Substitutions in a minibinder against a Cupriavidus protein

The target was a carboxypeptidase regulatory-like domain-containing protein from Cupriavidus, possibly a single domain of it. Its site comprised an N-terminal helix and neighboring strands and loops. All structures and binding outcomes described here were computed, not measured.

Target sequence: MQSMLAIAARFNVRLTMVDARRGKPLGGATVVVASQEGRPMLHMTASGPLFYMRLKPGTYRLAVGYQGRDQMRDVVVAREPLELTFRLPVNTLEDDWLLCATPCPRR

Starting 70-residue binder: MKSKYKAIHFMIVPDDDNLIAVIKISSDGKNVKVKYKFIGKFSKEQIEDVKELGKELKEEFEEFLKEENQ

In silico complex, binder last:
Amino acid sequence: MQSMLAIAARFNVRLTMVDARRGKPLGGATVVVASQEGRPMLHMTASGPLFYMRLKPGTYRLAVGYQGRDQMRDVVVAREPLELTFRLPVNTLEDDWLLCATPCPRR
Amino acid sequence: MKSKYKAIHFMIVPDDDNLIAVIKISSDGKNVKVKYKFIGKFSKEQIEDVKELGKELKEEFEEFLKEENQ
């Protein structure tokens, strides 16, 4: 069915947060939206992987943070919708520890 | 869990750049909940508009979850 497509079409800036290793949907990232002048508009934690926005045309600064690592993008919002995927490094000590028979490579 | 998308956030900036509404649609696997956050002084009409959108989004998300569960 096309329920998610109908939802997405109503928003012109669509953010997806995923685990950088496997591309799986990732919740808990911090989303910051600011104007071009640096005026903060929103600062919150996205509990799910999807963050959809309806923004007026203009330039914005988007910052997405996870586990102390931030990614920042300046975006220009015009008539065409924007789809942005943030690939967020995820460190789970349990997974790294259990999978390594020798010291793991540094990341 | 039945769905990997446990919550979706929607941010809306109406006519005034100082007004921001956030709609959170989430599911605990059984029920879909909608929560609202309003930043700035929204008029009653603006609040009703955001809530109507939230109701529409909730219905669409509920349909999406039914599709996944079938």
């Amino acid at each position: 069915m096309q329920s998610m497509l109908a939802i997405a079409a109503r928003f012109n800036v669509r953010l997806t947060m995923v685990d950088a290793r496997r591309g799986k949907p990732l919740g808990g990232a911090t989303v910051v939206v600011a104007s071009q002048e640096g005026r903060p508009m929103l600062h919150m934690t996205a509990s799910g992987p999807l963050f959809y926005m309806r923004l007026k045309p203009g330039t914005y600064r988007l910052a997405v943070g996870y586990q102390g690592r931030d990614q920042m993008r300046d975006v220009v919002v015009a008539r065409e919708p924007l789809e942005l995927t943030f690939r967020l490094p995820v460190n789970t000590l349990e997974d790294d520890w259990l999978l390594c028979a020798t010291p793991c490579p540094r990341r | 869990m039945k769905s990997k998308y446990k919550a979706i956030h929607f941010m809306i900036v109406p006519d005034d750049d100082n007004l921001i509404a956030v709609i959170k649609i989430s599911s605990d696997g059984k029920n879909v909940k909608v929560k609202y956050k309003f930043i700035g002084k929204f008029s009653k009409e603006q609040i009703e508009d955001v809530k109507e959108l939230g109701k529409e989004l909730k219905e669409e998300f509920e349909e999406f979850l039914k599709e996944e569960n079938q």

Initially, the binder's first strand paired with the backbone of target Leu50, Tyr52 and Arg54, its second strand touched target Met41, Leu42 and Met44, and its helix lay against the target helix. Each design was compared with the reference, the best design up to that point. Substitutions always refer to the binder.

Glu60Leu replaced a helix residue that lay against target Ile7. In its presence, predicted binding was enhanced, and this design became the reference. Leu60 touched target Ala6 as well as Ile7, and probably suited these nonpolar side chains better than a carboxylate did.

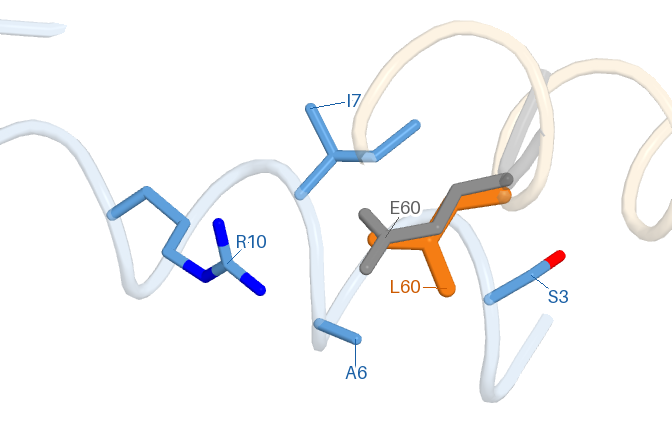
Glu60Leu beside target Ser3, Ala6, Ile7 and Arg10, with the old side chain gray, the new one orange and target residues blue. These views use one predicted model apiece and draw its polar contacts as dashes; some don't hold up in repeat predictions, and the text doesn't count them.

Tyr5Lys+Ile8Phe+Phe61Leu+Glu67Gln came next. In the reference, Tyr5 had no stable contact, Ile8 touched target Met4 and Leu50, Phe61 grazed target Met4 and Ile7, and Glu67 hydrogen-bonded to target Met1 and Ser3. The complex was predicted to form less readily. Phe8 lost target Met4 and Gln67 lost the hydrogen bonds, although Leu61 settled against target Ile7. No single cause was isolated.

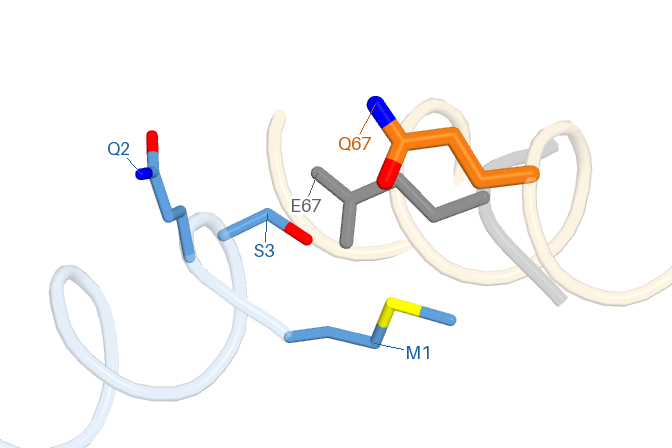
Glu67Gln with target Met1, Gln2 and Ser3.

Ala7Leu+Asp16Glu+Leu57Val+Glu67Ile altered residues that, respectively, skimmed the target's Ser47–Leu50 stretch, grazed its Lys56, touched its Ile7 and Phe11, and bonded to its Met1 and Ser3. The binder ended up binding worse in the model. Leu7 reached target Ser47, but Glu16 and Ile67 made no lasting contact. The shorter Val57 lost target Phe11, which may have contributed by leaving hydrophobic surface uncovered.

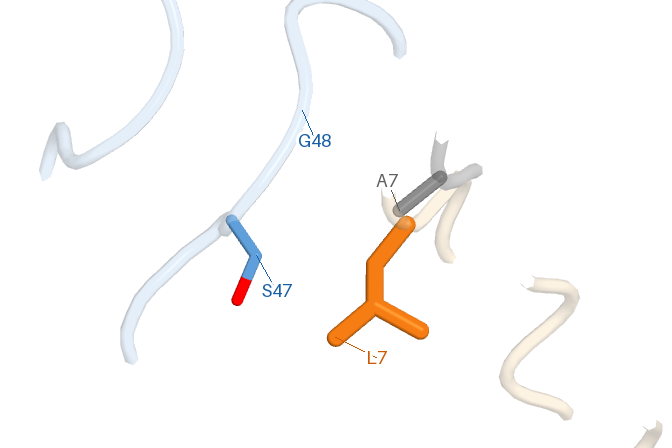
Ala7Leu with target Ser47 and Gly48.

Phe10Tyr added a hydroxyl to a first-strand ring that rested against target Ile7, Phe11 and Tyr52. Judged against the reference, the variant's predicted hold was looser. Tyr10 kept only a marginal contact with target Tyr52, suggesting that this nonpolar cluster accommodated the hydroxyl poorly.

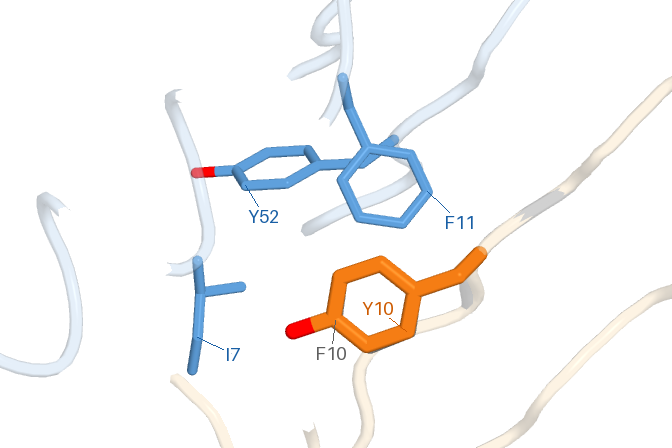
Phe10Tyr with target Ile7, Phe11 and Tyr52.

Met11Asp changed a first-strand residue that contacted target Val33, Met41, Leu42, Phe51 and Met53 and paired with the backbone of target Tyr52 and Arg54. It made the modelled interaction far weaker. Asp11 touched only target Met44 and Phe51, and the bond to Arg54 disappeared. A short, charged side chain presumably could not fill this hydrophobic pocket.

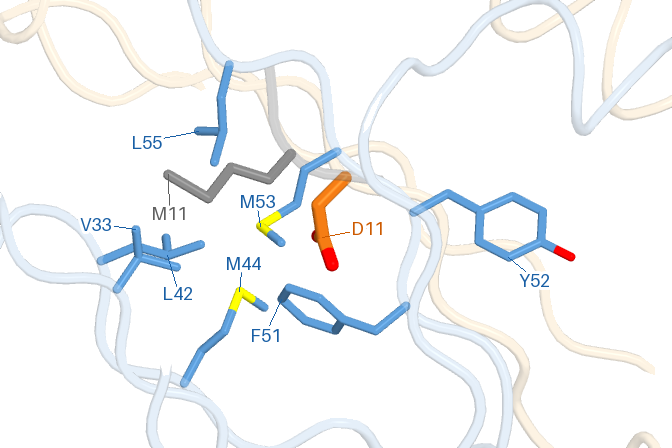
Met11Asp with target Val33, Leu42, Met44, Phe51, Tyr52, Met53 and Leu55.

Ala7Val+His9Asn+Val13Ile+Val22Ala involved both interface strands. Ala7 skimmed the target's Ser47 loop, His9 touched target Met44, Ala46, Ser47 and Phe51, Val13 paired with target Arg54, and Val22 touched target Leu42 and Met44. Predicted binding was diminished. Val7 gained target Ser47 and Ile13 gained target Leu55, but Asn9 kept only target Phe51 and its backbone pairing. Ala22 lost contact altogether, a plausible but unisolated cause.

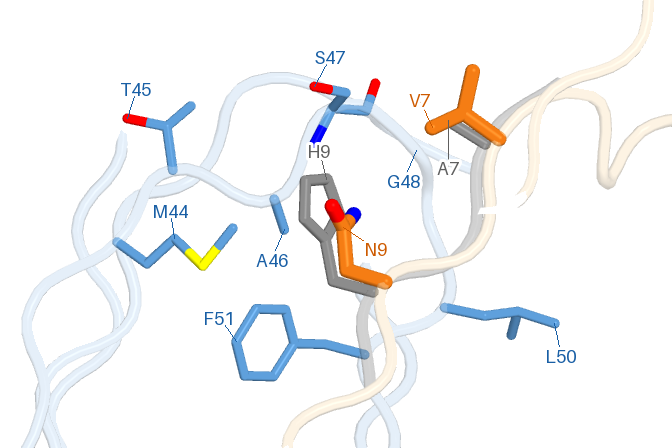
His9Asn and Ala7Val with target Met44 through Gly48, Leu50 and Phe51.

Ile20Val shortened a second-strand residue lying against target Met41. The complex was expected to form more readily, and the substitution was carried into the reference. Val20 still touched target Met41, so the contacts did not explain the gain.

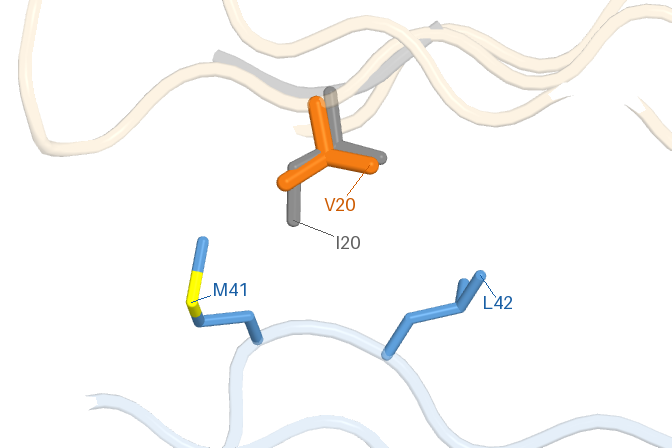
Ile20Val with target Met41 and Leu42.

Met11Lys+Pro14Glu+Phe61Ala+Glu63Thr changed the pocket-filling methionine, a proline grazing target Lys56, and helix residues touching target Ile7 and Ser3, respectively. The binder was predicted to bind far worse, and no reliable binding arrangement emerged. A charge in the pocket was a likely contributor, as with Met11Asp, although the other substitutions could have shared responsibility.

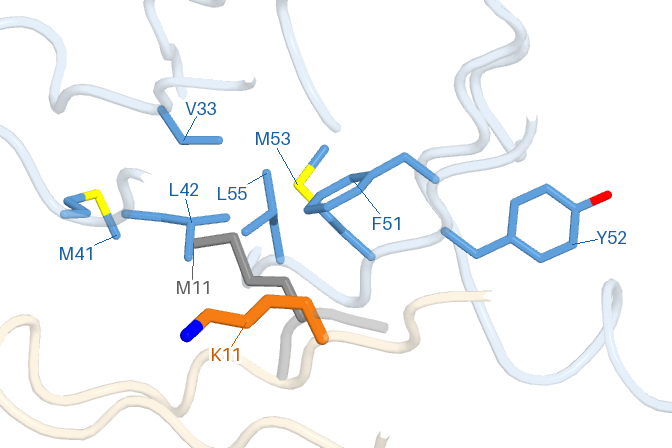
Met11Lys with target Val33, Met41, Leu42, Phe51, Tyr52, Met53 and Leu55.

His9Asn alone replaced the ring that lay against target Met44, Ala46, Ser47 and Phe51. The computed hold was neither appreciably firmer nor looser, and the reference stayed. Asn9 retained the strand pairing and target Met44 and Phe51, and hydrogen-bonded to the backbone of target Ser47, perhaps offsetting the lost packing.

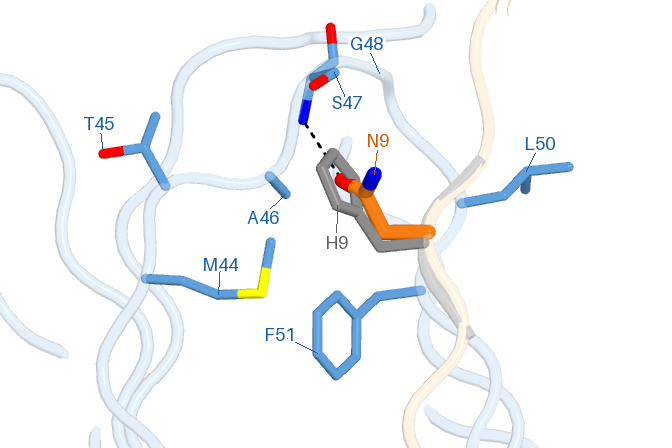
His9Asn with target Met44 through Gly48, Leu50 and Phe51.

Glu62Lys reversed the charge of a helix residue with no persistent target contact. It made the predicted interaction neither stronger nor weaker and was not retained. Lys62 also stayed clear of the target, which probably explained the tolerance.

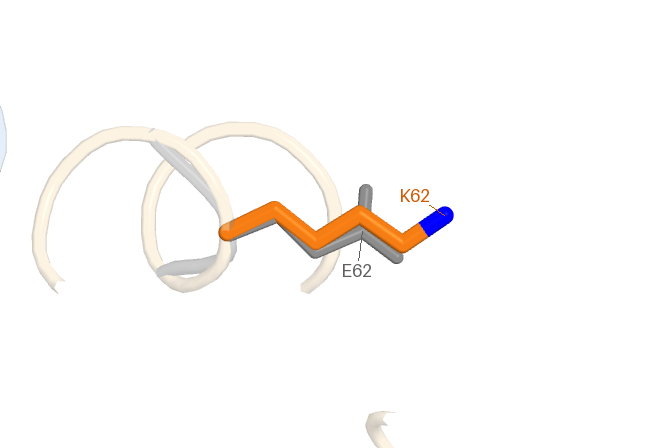
Glu62Lys, with no target residue close enough to be drawn.

Glu67Pro removed a side chain near the helix end, where the reference hydrogen-bonded to target Ser3. Binding appeared essentially unaffected in the model, and Glu67 was kept. Pro67 made no stable contact, while the backbone of binder Leu60 and Phe64 bonded to target Ser3 instead. The glutamate's bonds therefore seemed replaceable.

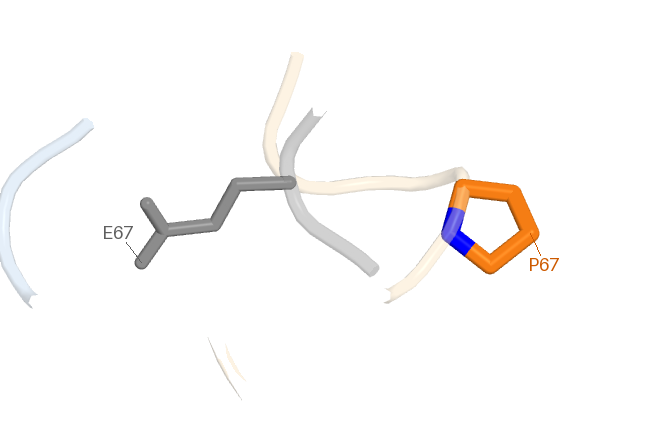
Glu67Pro, with the old binder overlaid on the new pose and no target residue close enough to be drawn.

Leu53Thr changed a helix residue that only brushed target Arg10, Phe11 and Arg54. The complex was predicted to form about as readily, leaving the reference unchanged. Thr53 brushed only target Arg54, suggesting that the leucine's peripheral contacts contributed little.

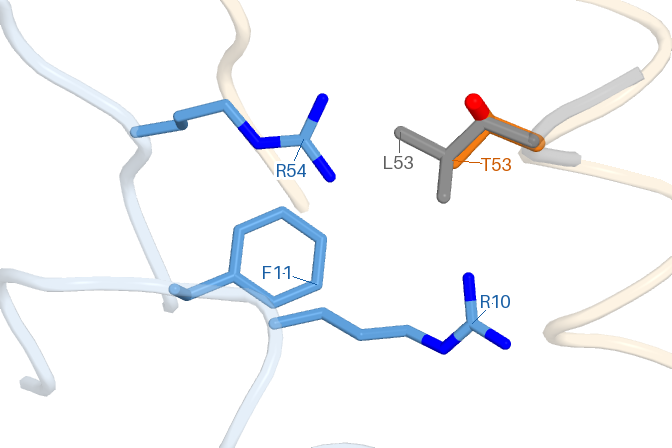
Leu53Thr with target Arg10, Phe11 and Arg54.

Ile8Phe+Glu56Asp+Leu60Phe+Glu63Met replaced residues that, respectively, touched target Met4 and Leu50, formed a salt bridge with target Arg10, touched target Ala6 and Ile7, and touched target Ser3. The binder ended up with far worse predicted binding. Asp56 kept the salt bridge, but the pose shifted: Phe8 moved to target Ser47, Phe60 spread toward the target's N-terminus, and Met63 met target Met1. Binder His9 lost its pairing with target Leu50. The bulkier rings may have displaced the binder, though neither was tested alone.

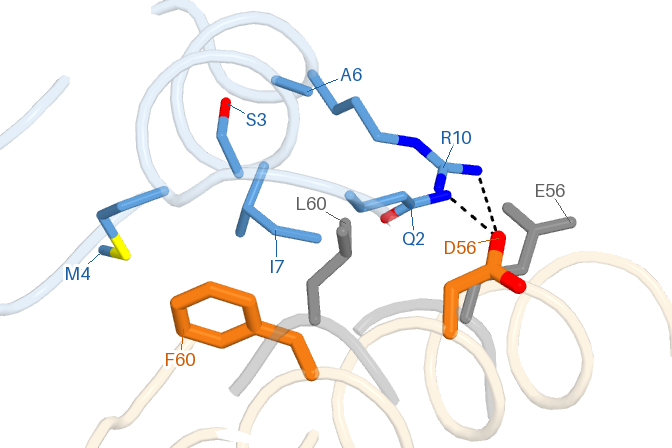
Leu60Phe and Glu56Asp with target Gln2, Ser3, Met4, Ala6, Ile7 and Arg10.

His9Asn+Asp17Pro+Val32Thr+Glu68Gln changed the histidine beside target Met44 and Phe51, a loop residue salt-bridged to target Lys56, and two residues without stable contacts. The variant's predicted hold was firmer, and it became the reference. Asn9 touched target Met44, Ala46 and Phe51 and hydrogen-bonded to the backbone of target Ser47 and Leu50. Pro17 gave up the salt bridge and grazed target Arg39 and Met41, while Thr32 and Gln68 remained out of contact. Because His9Asn alone had been neutral, the gain probably depended on at least one accompanying substitution, perhaps through proline stiffening the loop.

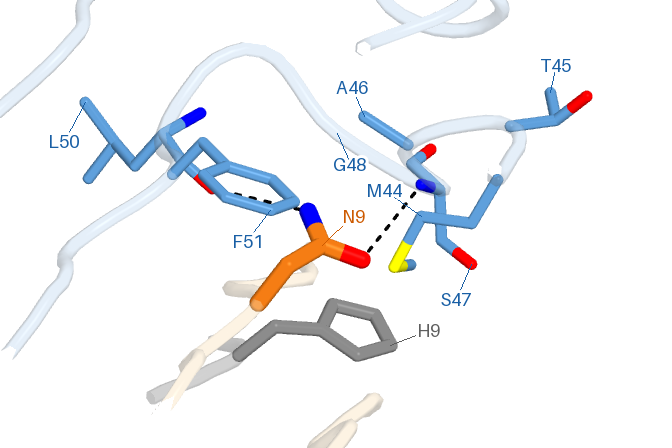
His9Asn with target Met44 through Gly48, Leu50 and Phe51.

Glu63Lys reversed the charge of a helix residue resting against target Ser3. It left the modelled interaction about as strong as before and was not adopted. Lys63 only grazed target Ser3, suggesting that this contact mattered little.

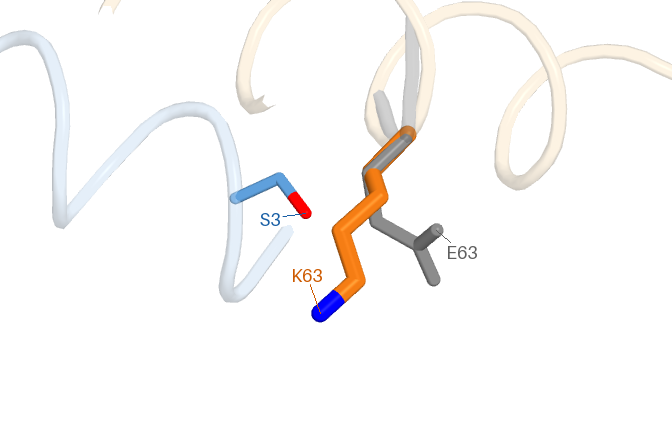
Glu63Lys with target Ser3.

Met11Asn placed a neutral amide in the pocket, where the methionine now also reached target Leu55. In its presence, predicted binding was greatly diminished. Asn11 kept the backbone pairing and added a hydrogen bond to the backbone of target Tyr52, but lost target Val33, Met41 and Leu55. Avoiding charge was thus apparently insufficient, and the pocket seemed to need a long nonpolar side chain.

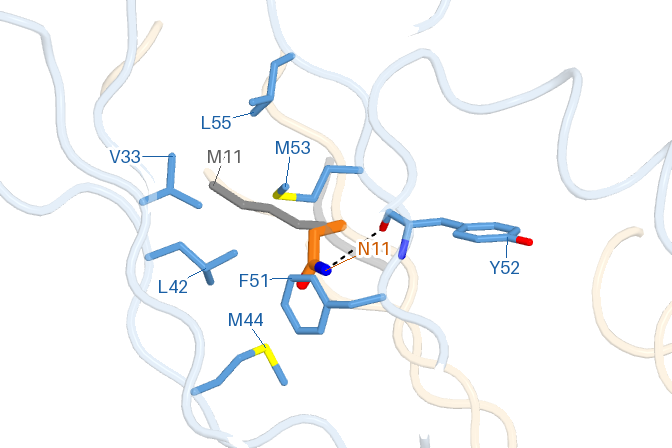
Met11Asn with target Val33, Leu42, Met44, Phe51, Tyr52, Met53 and Leu55.

The best design overall carried His9Asn+Asp17Pro+Ile20Val+Val32Thr+Glu60Leu+Glu68Gln. Its predicted binding was far better than that of the starting binder, and its interface was modelled with confidence.

Final sequence: MKSKYKAINFMIVPDDPNLVAVIKISSDGKNTKVKYKFIGKFSKEQIEDVKELGKELKELFEEFLKEQNQ

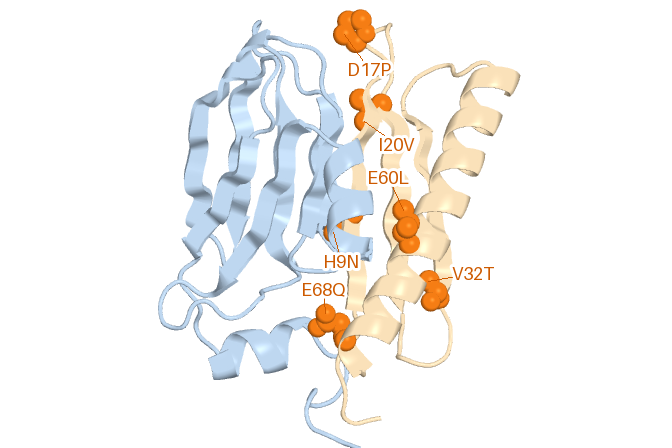
The whole final complex, with the target pale blue, the binder pale orange and side chains differing from the start shown as orange spheres.

The predictions favored a binder strand paired with target Leu50, Tyr52 and Arg54, carrying hydrophobic side chains on both faces. Binder position 11 called for the length and nonpolar character of methionine, and position 10 for phenylalanine without a hydroxyl. Position 9 accepted histidine or asparagine. Valine was preferred at binder position 20 and leucine at 60, against target Met41 and Ala6/Ile7, respectively. Evidence from combined substitutions tentatively supported keeping binder Ile8, Val22 and Leu57. The salt bridge from binder Glu56 to target Arg10 persisted, but its value was not isolated, and binder positions 53, 62, 63 and 67 tolerated the single substitutions tried. The predictions argued most clearly against polar or charged residues at binder position 11 and a hydroxyl at 10, and less certainly against aromatic bulk at 8 and 60 or smaller side chains at 22 and 57.